The target is a DUF4440 domain-containing protein from Caenorhabditis.

Target sequence: MVSKMMQTCEDPSELKKILAPYFEGFNRTTEIADAEGSMKFMHPQGVIVQKDTTSTFGKEALTDLFKRWYDFTGPYYFNRYDEKYSGGGDYIVVEAKMELEKVGGNEVFLRGDVMHIWKKEQDKWLMFYEQYHVDS

Starting nanobody, numbered sequentially along the chain: QWQLVESGGGLVQAGGSLRLSCTASGFTVIVDVWGWYRQTAGNEREWVAFISRSGRTSYADSVKGRFTISRDNAKNTVYLQMNSLKPEDTAVYYCAAVRSDRRSMYFYWGQGTPVTVSS

Structure prediction before any mutation:
Amino acid sequence: MVSKMMQTCEDPSELKKILAPYFEGFNRTTEIADAEGSMKFMHPQGVIVQKDTTSTFGKEALTDLFKRWYDFTGPYYFNRYDEKYSGGGDYIVVEAKMELEKVGGNEVFLRGDVMHIWKKEQDKWLMFYEQYHVDS
Amino acid sequence: QWQLVESGGGLVQAGGSLRLSCTASGFTVIVDVWGWYRQTAGNEREWVAFISRSGRTSYADSVKGRFTISRDNAKNTVYLQMNSLKPEDTAVYYCAAVRSDRRSMYFYWGQGTPVTVSS
């Protein structure tokens, strides 16, 4: 019997299928600038890191960050592409390029790279770690 | 104290041009992203343009081809060159900035500069 960890570690297409509804759900919250909704996809002890700059930890600080961020940006589509999935068991790592595109305009206003670590908690997946870099 | 101060607004005839400026006082580091927004009475603030640290730009469809955002890092200043102005461009224009350090992300808004485009 192959262990559950070994069965999921080497199949990126299955990892992508696992996370697809979570990315779809999170993206709907950015499309309406819903900071409290966005936080529901974050682990309450999660962290968001702007590479080589700052980090924001935990439920209260992350919720505040989403509120201030959406106040600055307004609603947008969070497009991921060139995605690479890895991991297994209770952790999935996603590396991707990202583009933030204004709702209703098709204008990409920020581009960069993102890495997510999703952690399984009981029957759902939560974003435990995100590191991003905005293209210079 | 971090403050953003806009200037360059005023009254202009349709088809004319204006250049807005916004300077960050008290800054000792480069702003990560500058933005311009505009707002008419009774309406939500409308995004106009962003410029990144490296100079990559983006524009709202309503101003694309007519407005140009630029930045001068040595002066901690962002500009909005507005050409081919239309009466619907009449608004209060706000600059905004975001920067980060090891402690936090910081978001700043200017107080606004009014622009009136007469027909």
């Amino acid at each position: 019997m192959v262990s559950k960890m070994m069965q999921t570690c080497e199949d990126p297409s299955e990892l992508k299928k696992i996370l697809a509804p979570y990315f779809e759900g999170f993206n709907r919250t950015t499309e309406i600038a819903d900071a409290e909704g966005s936080m529901k996809f974050m682990h309450p002890q999660g962290v968001i890191v702007q590479k080589d700059t700052t980090s924001t930890f935990g439920k209260e600080a992350l919720t505040d960050l989403f509120k201030r961020w959406y106040d600055f940006t307004g609603p947008y589509y969070f497009n991921r592409y060139d995605e690479k999935y890895s991991g297994g068991g209770d952790y999935i790592v996603v590396e991707a390029k990202m583009e933030l595109e204004k709702v209703g305009g098709n204008e990409v206003f920020l581009r960069g790279d993102v890495m997510h670590i999703w952690k399984k908690e009981q029957d759902k997946w939560l974003m435990f770690y995100e590191q991003y870099h905005v293209d210079s | 104290q971090w403050q953003l101060v806009e200037s360059g607004g005023g009254l202009v005839q349709a088809g004319g041009s204006l250049r807005l400026s916004c300077t960050a006082s008290g800054f000792t580091v480069i702003v990560d992203v500058w933005g311009w927004y505009r707002q008419t009475a009774g309406n939500e603030r409308e995004w106009v343009a962003f410029i990144s640290r490296s100079g990559r730009t983006s524009y709202a469809d309503s101003v694309k081809g007519r407005f140009t955002i630029s930045r001068d890092n040595a002066k901690n200043t962002v500009y909005l060159q507005m050409n081919s102005l239309k009466p619907e461009d009449t608004a209060v224009y706000y600059c905004a900035a975001v920067r980060s350090d090891r402690r936090s992300m910081y978001f700043y808004w200017g107080q606004g500069t009014p622009v009136t485009v007469s027909s």

Every structure and binding outcome here comes from computation rather than experiment.

## Step 1: R56Y

The starting design is the first reference. Its Arg56, in CDR2, lies against target Arg111, bringing like charges together. Would R56Y strengthen the binder's grip?

No, the predicted grip is far weaker, and no reliable bound arrangement emerges. Arginine's reach or flexibility may matter more than any repulsion.

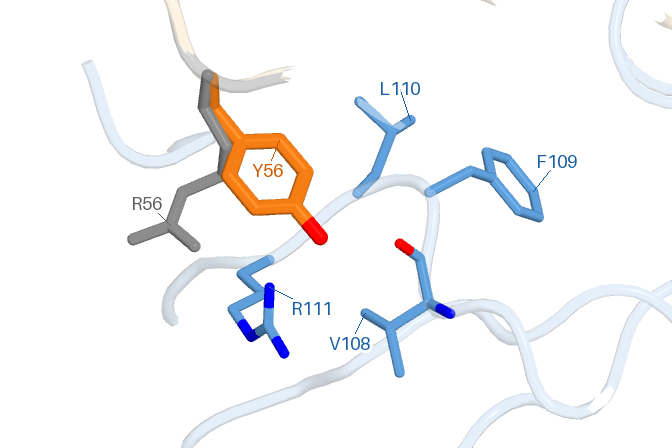
R56Y overlaid on the reference pose, with the old side chain gray, the new one orange, and target Val108, Phe109, Leu110 and Arg111 blue. Here and below, any dashes link polar atoms that lie close in one sampled model; only those that persist from model to model count as bonds in the text.

## Step 2: R102E

In CDR3, the backbone of Arg102 hydrogen-bonds to the backbone of target Thr53. Does R102E reduce how well the binder holds on?

No, the computed hold is about the same, and the reference stays. Glu102 only grazes target Thr53 and Thr54. Elsewhere, binder Arg56 gains a salt bridge to target Asp135 and hydrogen bonds form to target Glu107 and Phe109, while some packing on target Glu107 and Trp69 is lost. These shifts may cancel out.

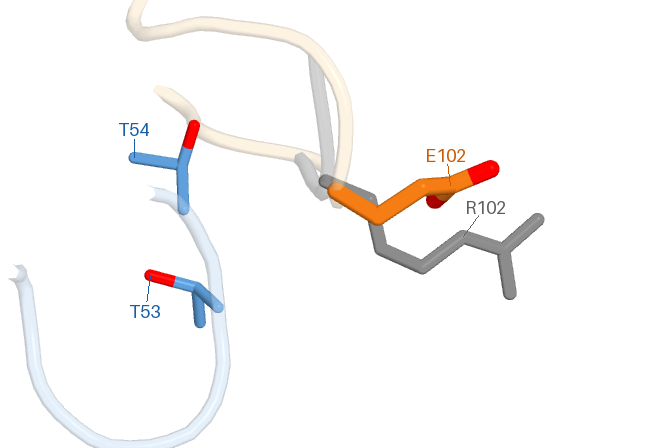
R102E beside target Thr53 and Thr54.

## Step 3: S58A

Ser58 in CDR2 rests against target Glu107. After S58A, does the binder attach better than before?

Yes, it is predicted to attach far better, and this variant becomes the reference. Ala58 touches both Glu107 and Phe109 of the target. Binder Arg56 also reaches Phe109, and framework Arg45 forms a salt bridge with target Asp71. Removing the hydroxyl probably lets this stretch settle against the aromatic ring without burying a polar group.

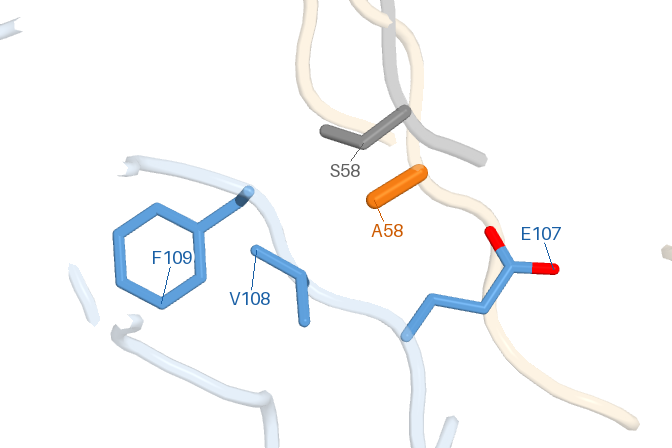
S58A beside target Glu107, Val108 and Phe109.

## Step 4: F50M

Phe50 in CDR2 contacts target Phe72, Thr73, Lys102 and Phe109. What is F50M likely to do to binding?

It is predicted to diminish it, so Phe50 stays. Methionine keeps Phe72 and Phe109 but misses Thr73 and Lys102. Binder Arg56 also loses target Phe109, and Lys64 loses contacts with the target's Gly105 and Glu107. A broad, rigid ring seems to span this space between helix and strands better than a flexible chain.

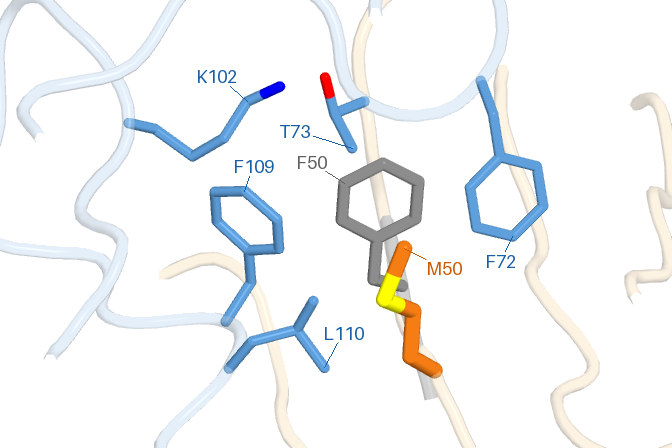
F50M among target Phe72, Thr73, Lys102, Phe109 and Leu110.

## Step 5: F107D

Phe107 in CDR3 sits against Leu65, Arg68, Trp69 and Phe72 on the target helix. Would F107D tighten the grip?

No, the modelled grip weakens greatly, with no dependable placement of the binder, and Phe107 is kept. Aspartate could in principle pair with Arg68, but it probably leaves a gap and strands a charge in a largely hydrophobic patch.

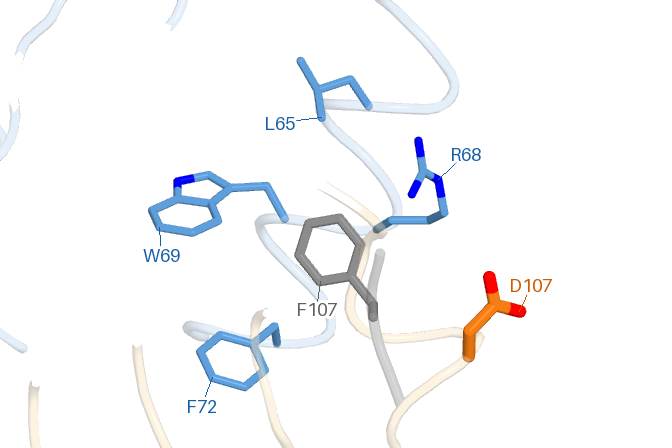
F107D overlaid on the reference pose, with target Leu65, Arg68, Trp69 and Phe72.

## Step 6: R56Y with Ala58

With Ala58 in place, binder Arg56 lies along target Val108, Phe109 and Arg111. Does R56Y reduce the hold in this setting?

Yes, the predicted hold falls sharply, and the reference stands. The bound position is again uncertain, so the benefit of Ala58 apparently cannot make up for the swap.

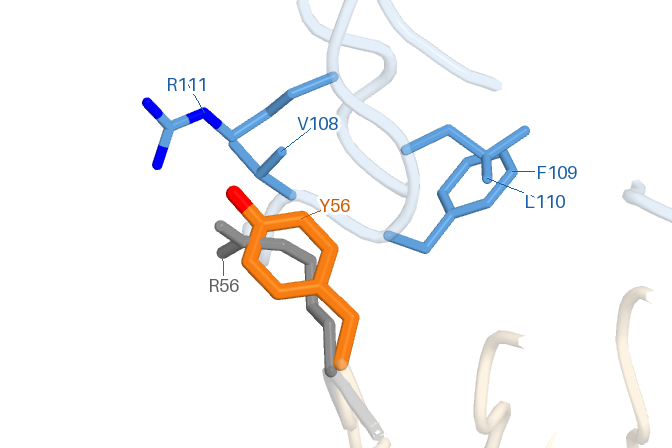
R56Y overlaid on the reference pose, with target Val108, Phe109, Leu110 and Arg111.

## Step 7: R56W

The same arginine, against target Val108, Phe109 and Arg111, now gives way to tryptophan. Does the binder attach better after R56W?

No, it is expected to attach far less well, and Arg56 remains. There is no trustworthy complex to inspect. Aromatic rings can stack on arginine, but both tyrosine and tryptophan fare badly, suggesting that this spot accommodates a slender chain more easily.

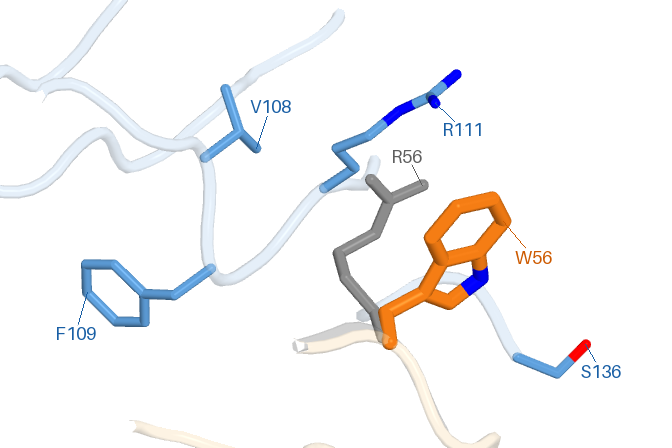
R56W overlaid on the reference pose, with target Val108, Phe109, Arg111 and Ser136.

## Step 8: S104G

Ser104 in CDR3 uses its backbone to hydrogen-bond with target Thr54. What is S104G likely to do to binding?

It enhances predicted binding and joins S58A in the reference. Gly104 keeps the hydrogen bond, while binder Val98 gains contact with target Trp69 and binder Trp109 loses contact with target Asp71. Glycine allows backbone angles that serine disfavors, which may ease the loop's fit, though the contacts alone do not settle the cause.

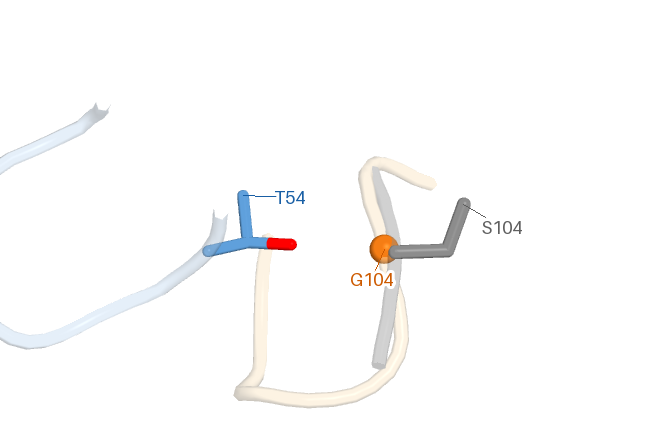
S104G beside target Thr54.

## Step 9: R56Y with Ala58 and Gly104

Binder Arg56 still touches target Val108, Phe109 and Arg111. Would R56Y strengthen the grip now that CDR3 has changed?

No, the computed grip is much weaker, again without a convincing complex, and the change is dropped. The same result in three backgrounds suggests a local preference for arginine over tyrosine.

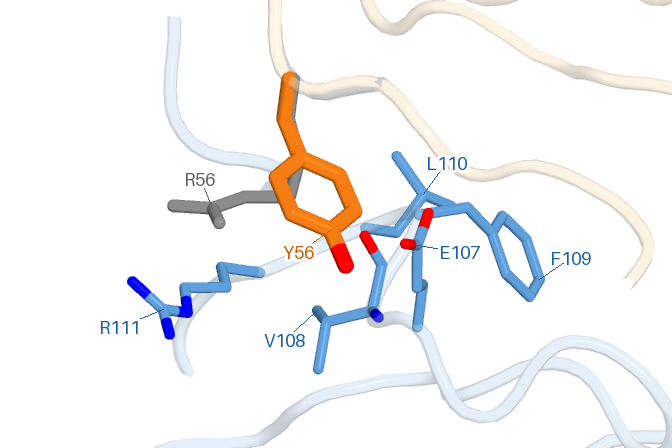
R56Y overlaid on the reference pose, with target residues Glu107 through Arg111.

## Step 10: A96Q

Ala96, at the base of CDR3, touches target Phe72. Does A96Q loosen the binder's hold?

Yes, the predicted hold is greatly reduced, so Ala96 stays. The variant cannot be placed on the target with confidence. Several binder side chains crowd around Phe72, probably leaving room for a methyl group but not for a longer, polar glutamine.

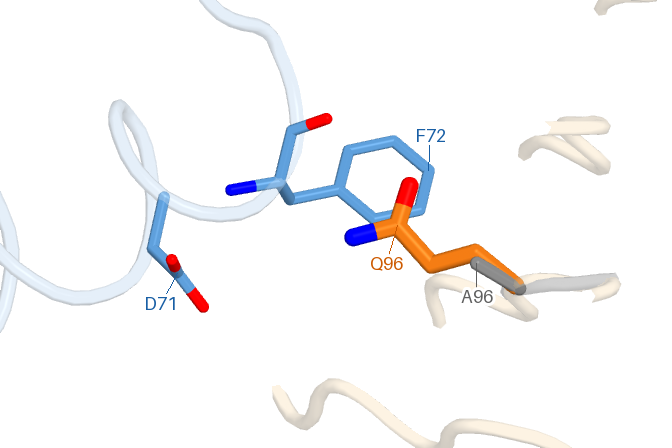
A96Q overlaid on the reference pose, with target Asp71 and Phe72.

## Step 11: R53K

Arg53 in CDR2 hydrogen-bonds to the backbone of target Val134. After R53K, does the binder attach any better?

No, modelled attachment is about as before, and the reference keeps arginine. Lys53 makes no consistent contact, and binder Val98 loses its packing on target Trp69. Neither that packing nor the hydrogen bond appears essential here.

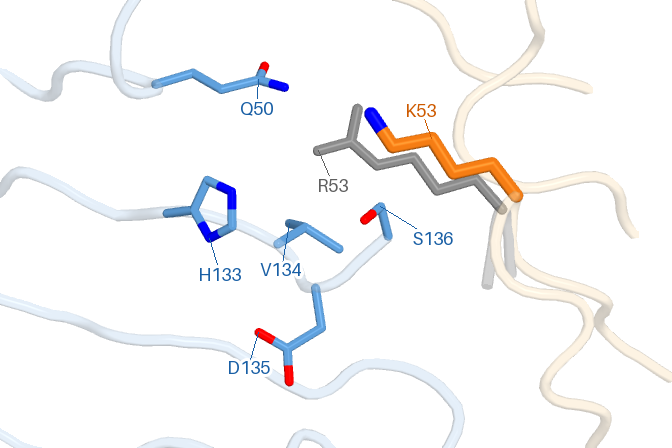
R53K near target Gln50 and His133 through Ser136.

## Step 12: R102N

Binder Arg102 still shares a backbone hydrogen bond with target Thr53. What is R102N likely to do to binding?

Likely very little, according to the prediction, so the reference is unchanged. Asn102 only brushes target Thr53 and Thr54, and binder Val98 again leaves target Trp69. Since glutamate is tolerated too, this side chain probably contributes little.

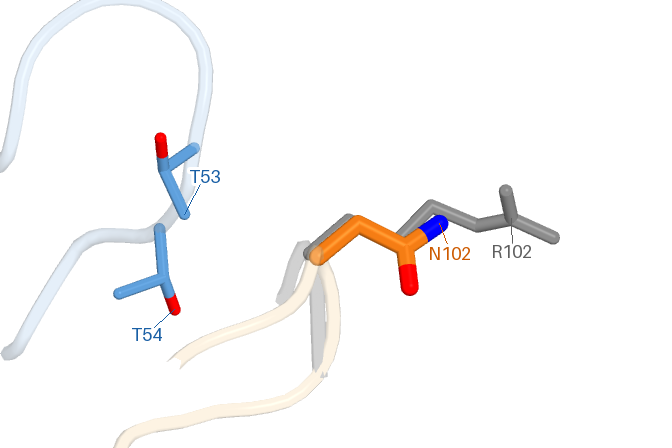
R102N beside target Thr53 and Thr54.

## Step 13: D32L

Asp32 in CDR1 makes only glancing contact with target Gln50. Would D32L strengthen the grip?

Yes, predicted binding strengthens, and the change is carried into the reference. Leu32 settles against target Val134, while binder Arg53 gains a hydrogen bond to the backbone of target Asp135 and contact with Ser136. Trading an underused charge for a nonpolar partner to valine plausibly extends the interface toward the end of the target chain.

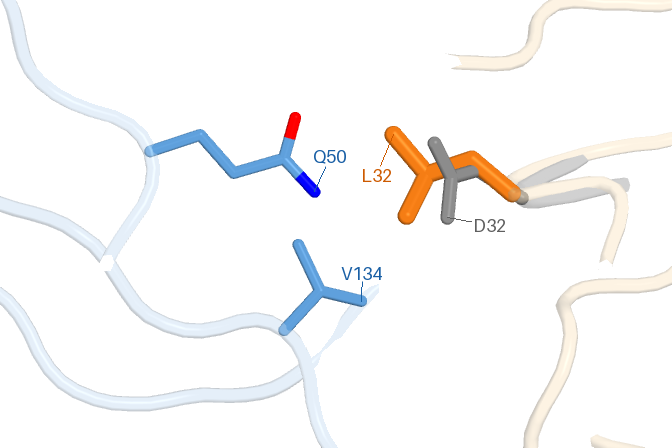
D32L beside target Gln50 and Val134.

## Step 14: A97I

Ala97 in CDR3 scarcely reaches target Phe72. Does A97I reduce how well the binder holds on?

Yes, the computed hold is reduced, and Ala97 is retained. Isoleucine's contact with Phe72 is just as marginal, so the contacts do not explain the loss. Its branched bulk might disturb the base of the loop.

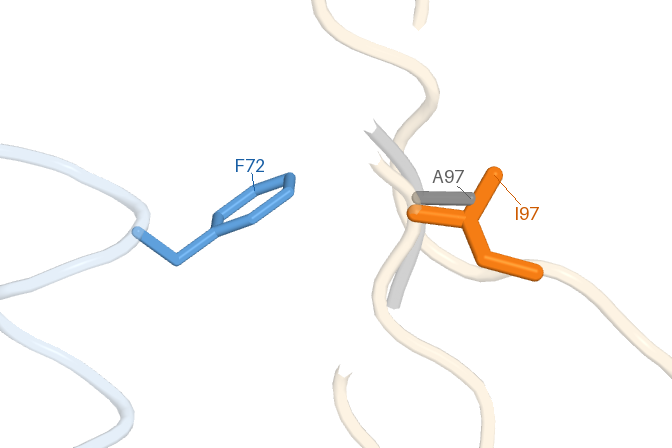
A97I near target Phe72.

## Step 15: A58N

Ala58 in CDR2 is tucked against target Glu107 and Phe109. Does the binder attach better after A58N?

No, it is predicted to attach far less well, with no clear docking position, and alanine stays. Serine and asparagine are both larger and more polar than alanine, and both fare much worse, which points to a tight site suited to a small nonpolar group.

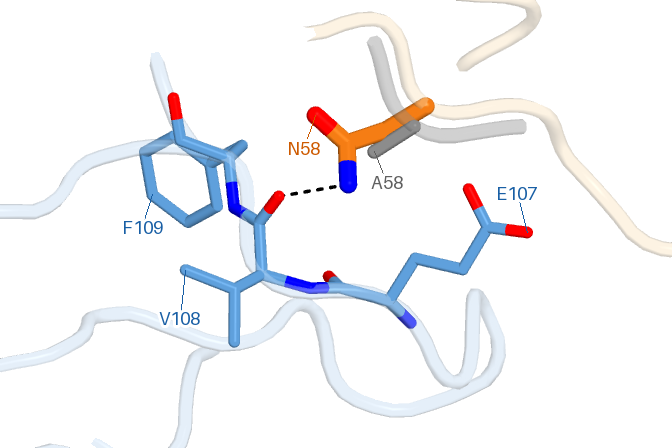
A58N overlaid on the reference pose, with target Glu107, Val108 and Phe109.

## What the predictions favor

The best design in the series is D32L+S58A+S104G, which has a confidently modelled interface and is predicted to bind far better than the start.

Its sequence: QWQLVESGGGLVQAGGSLRLSCTASGFTVIVLVWGWYRQTAGNEREWVAFISRSGRTAYADSVKGRFTISRDNAKNTVYLQMNSLKPEDTAVYYCAAVRSDRRGMYFYWGQGTPVTVSS

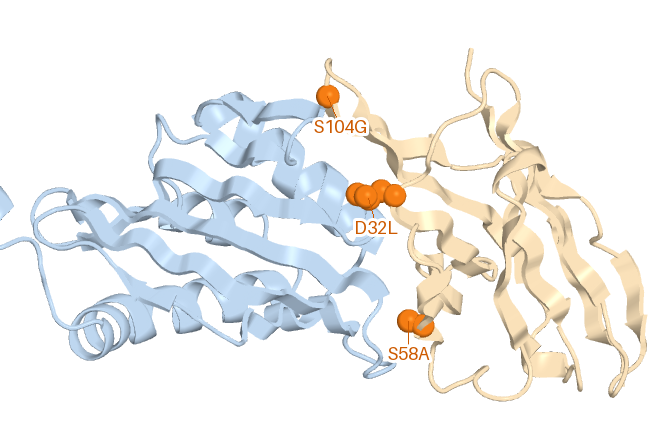
The whole final complex, with the target pale blue, the binder pale orange and the side chains that differ from the start as orange spheres.

The predictions favor a hydrophobic enclosure around the target helix, especially Phe72. Binder Phe50 and Phe107 supply aromatic rings, and Ala96 a small side chain. Val33, Val98, Met105 and Trp109 add packing on that helix and Tyr37 adds a hydrogen bond, though these positions are not varied.

Along target Glu107 to Arg111, the favored binder has a small, nonpolar Ala58 and a long, flexible Arg56, despite the nearby like charge. It also offers hydrophobic Leu32 to target Val134 and places Gly104 where the CDR3 backbone meets target Thr54. Binder positions 53 and 102 tolerate the substitutions tried.

In the binder, the predictions argue against tyrosine or tryptophan at 56, polar groups at 58, extra bulk at 96 or 97, methionine at 50 and aspartate at 107.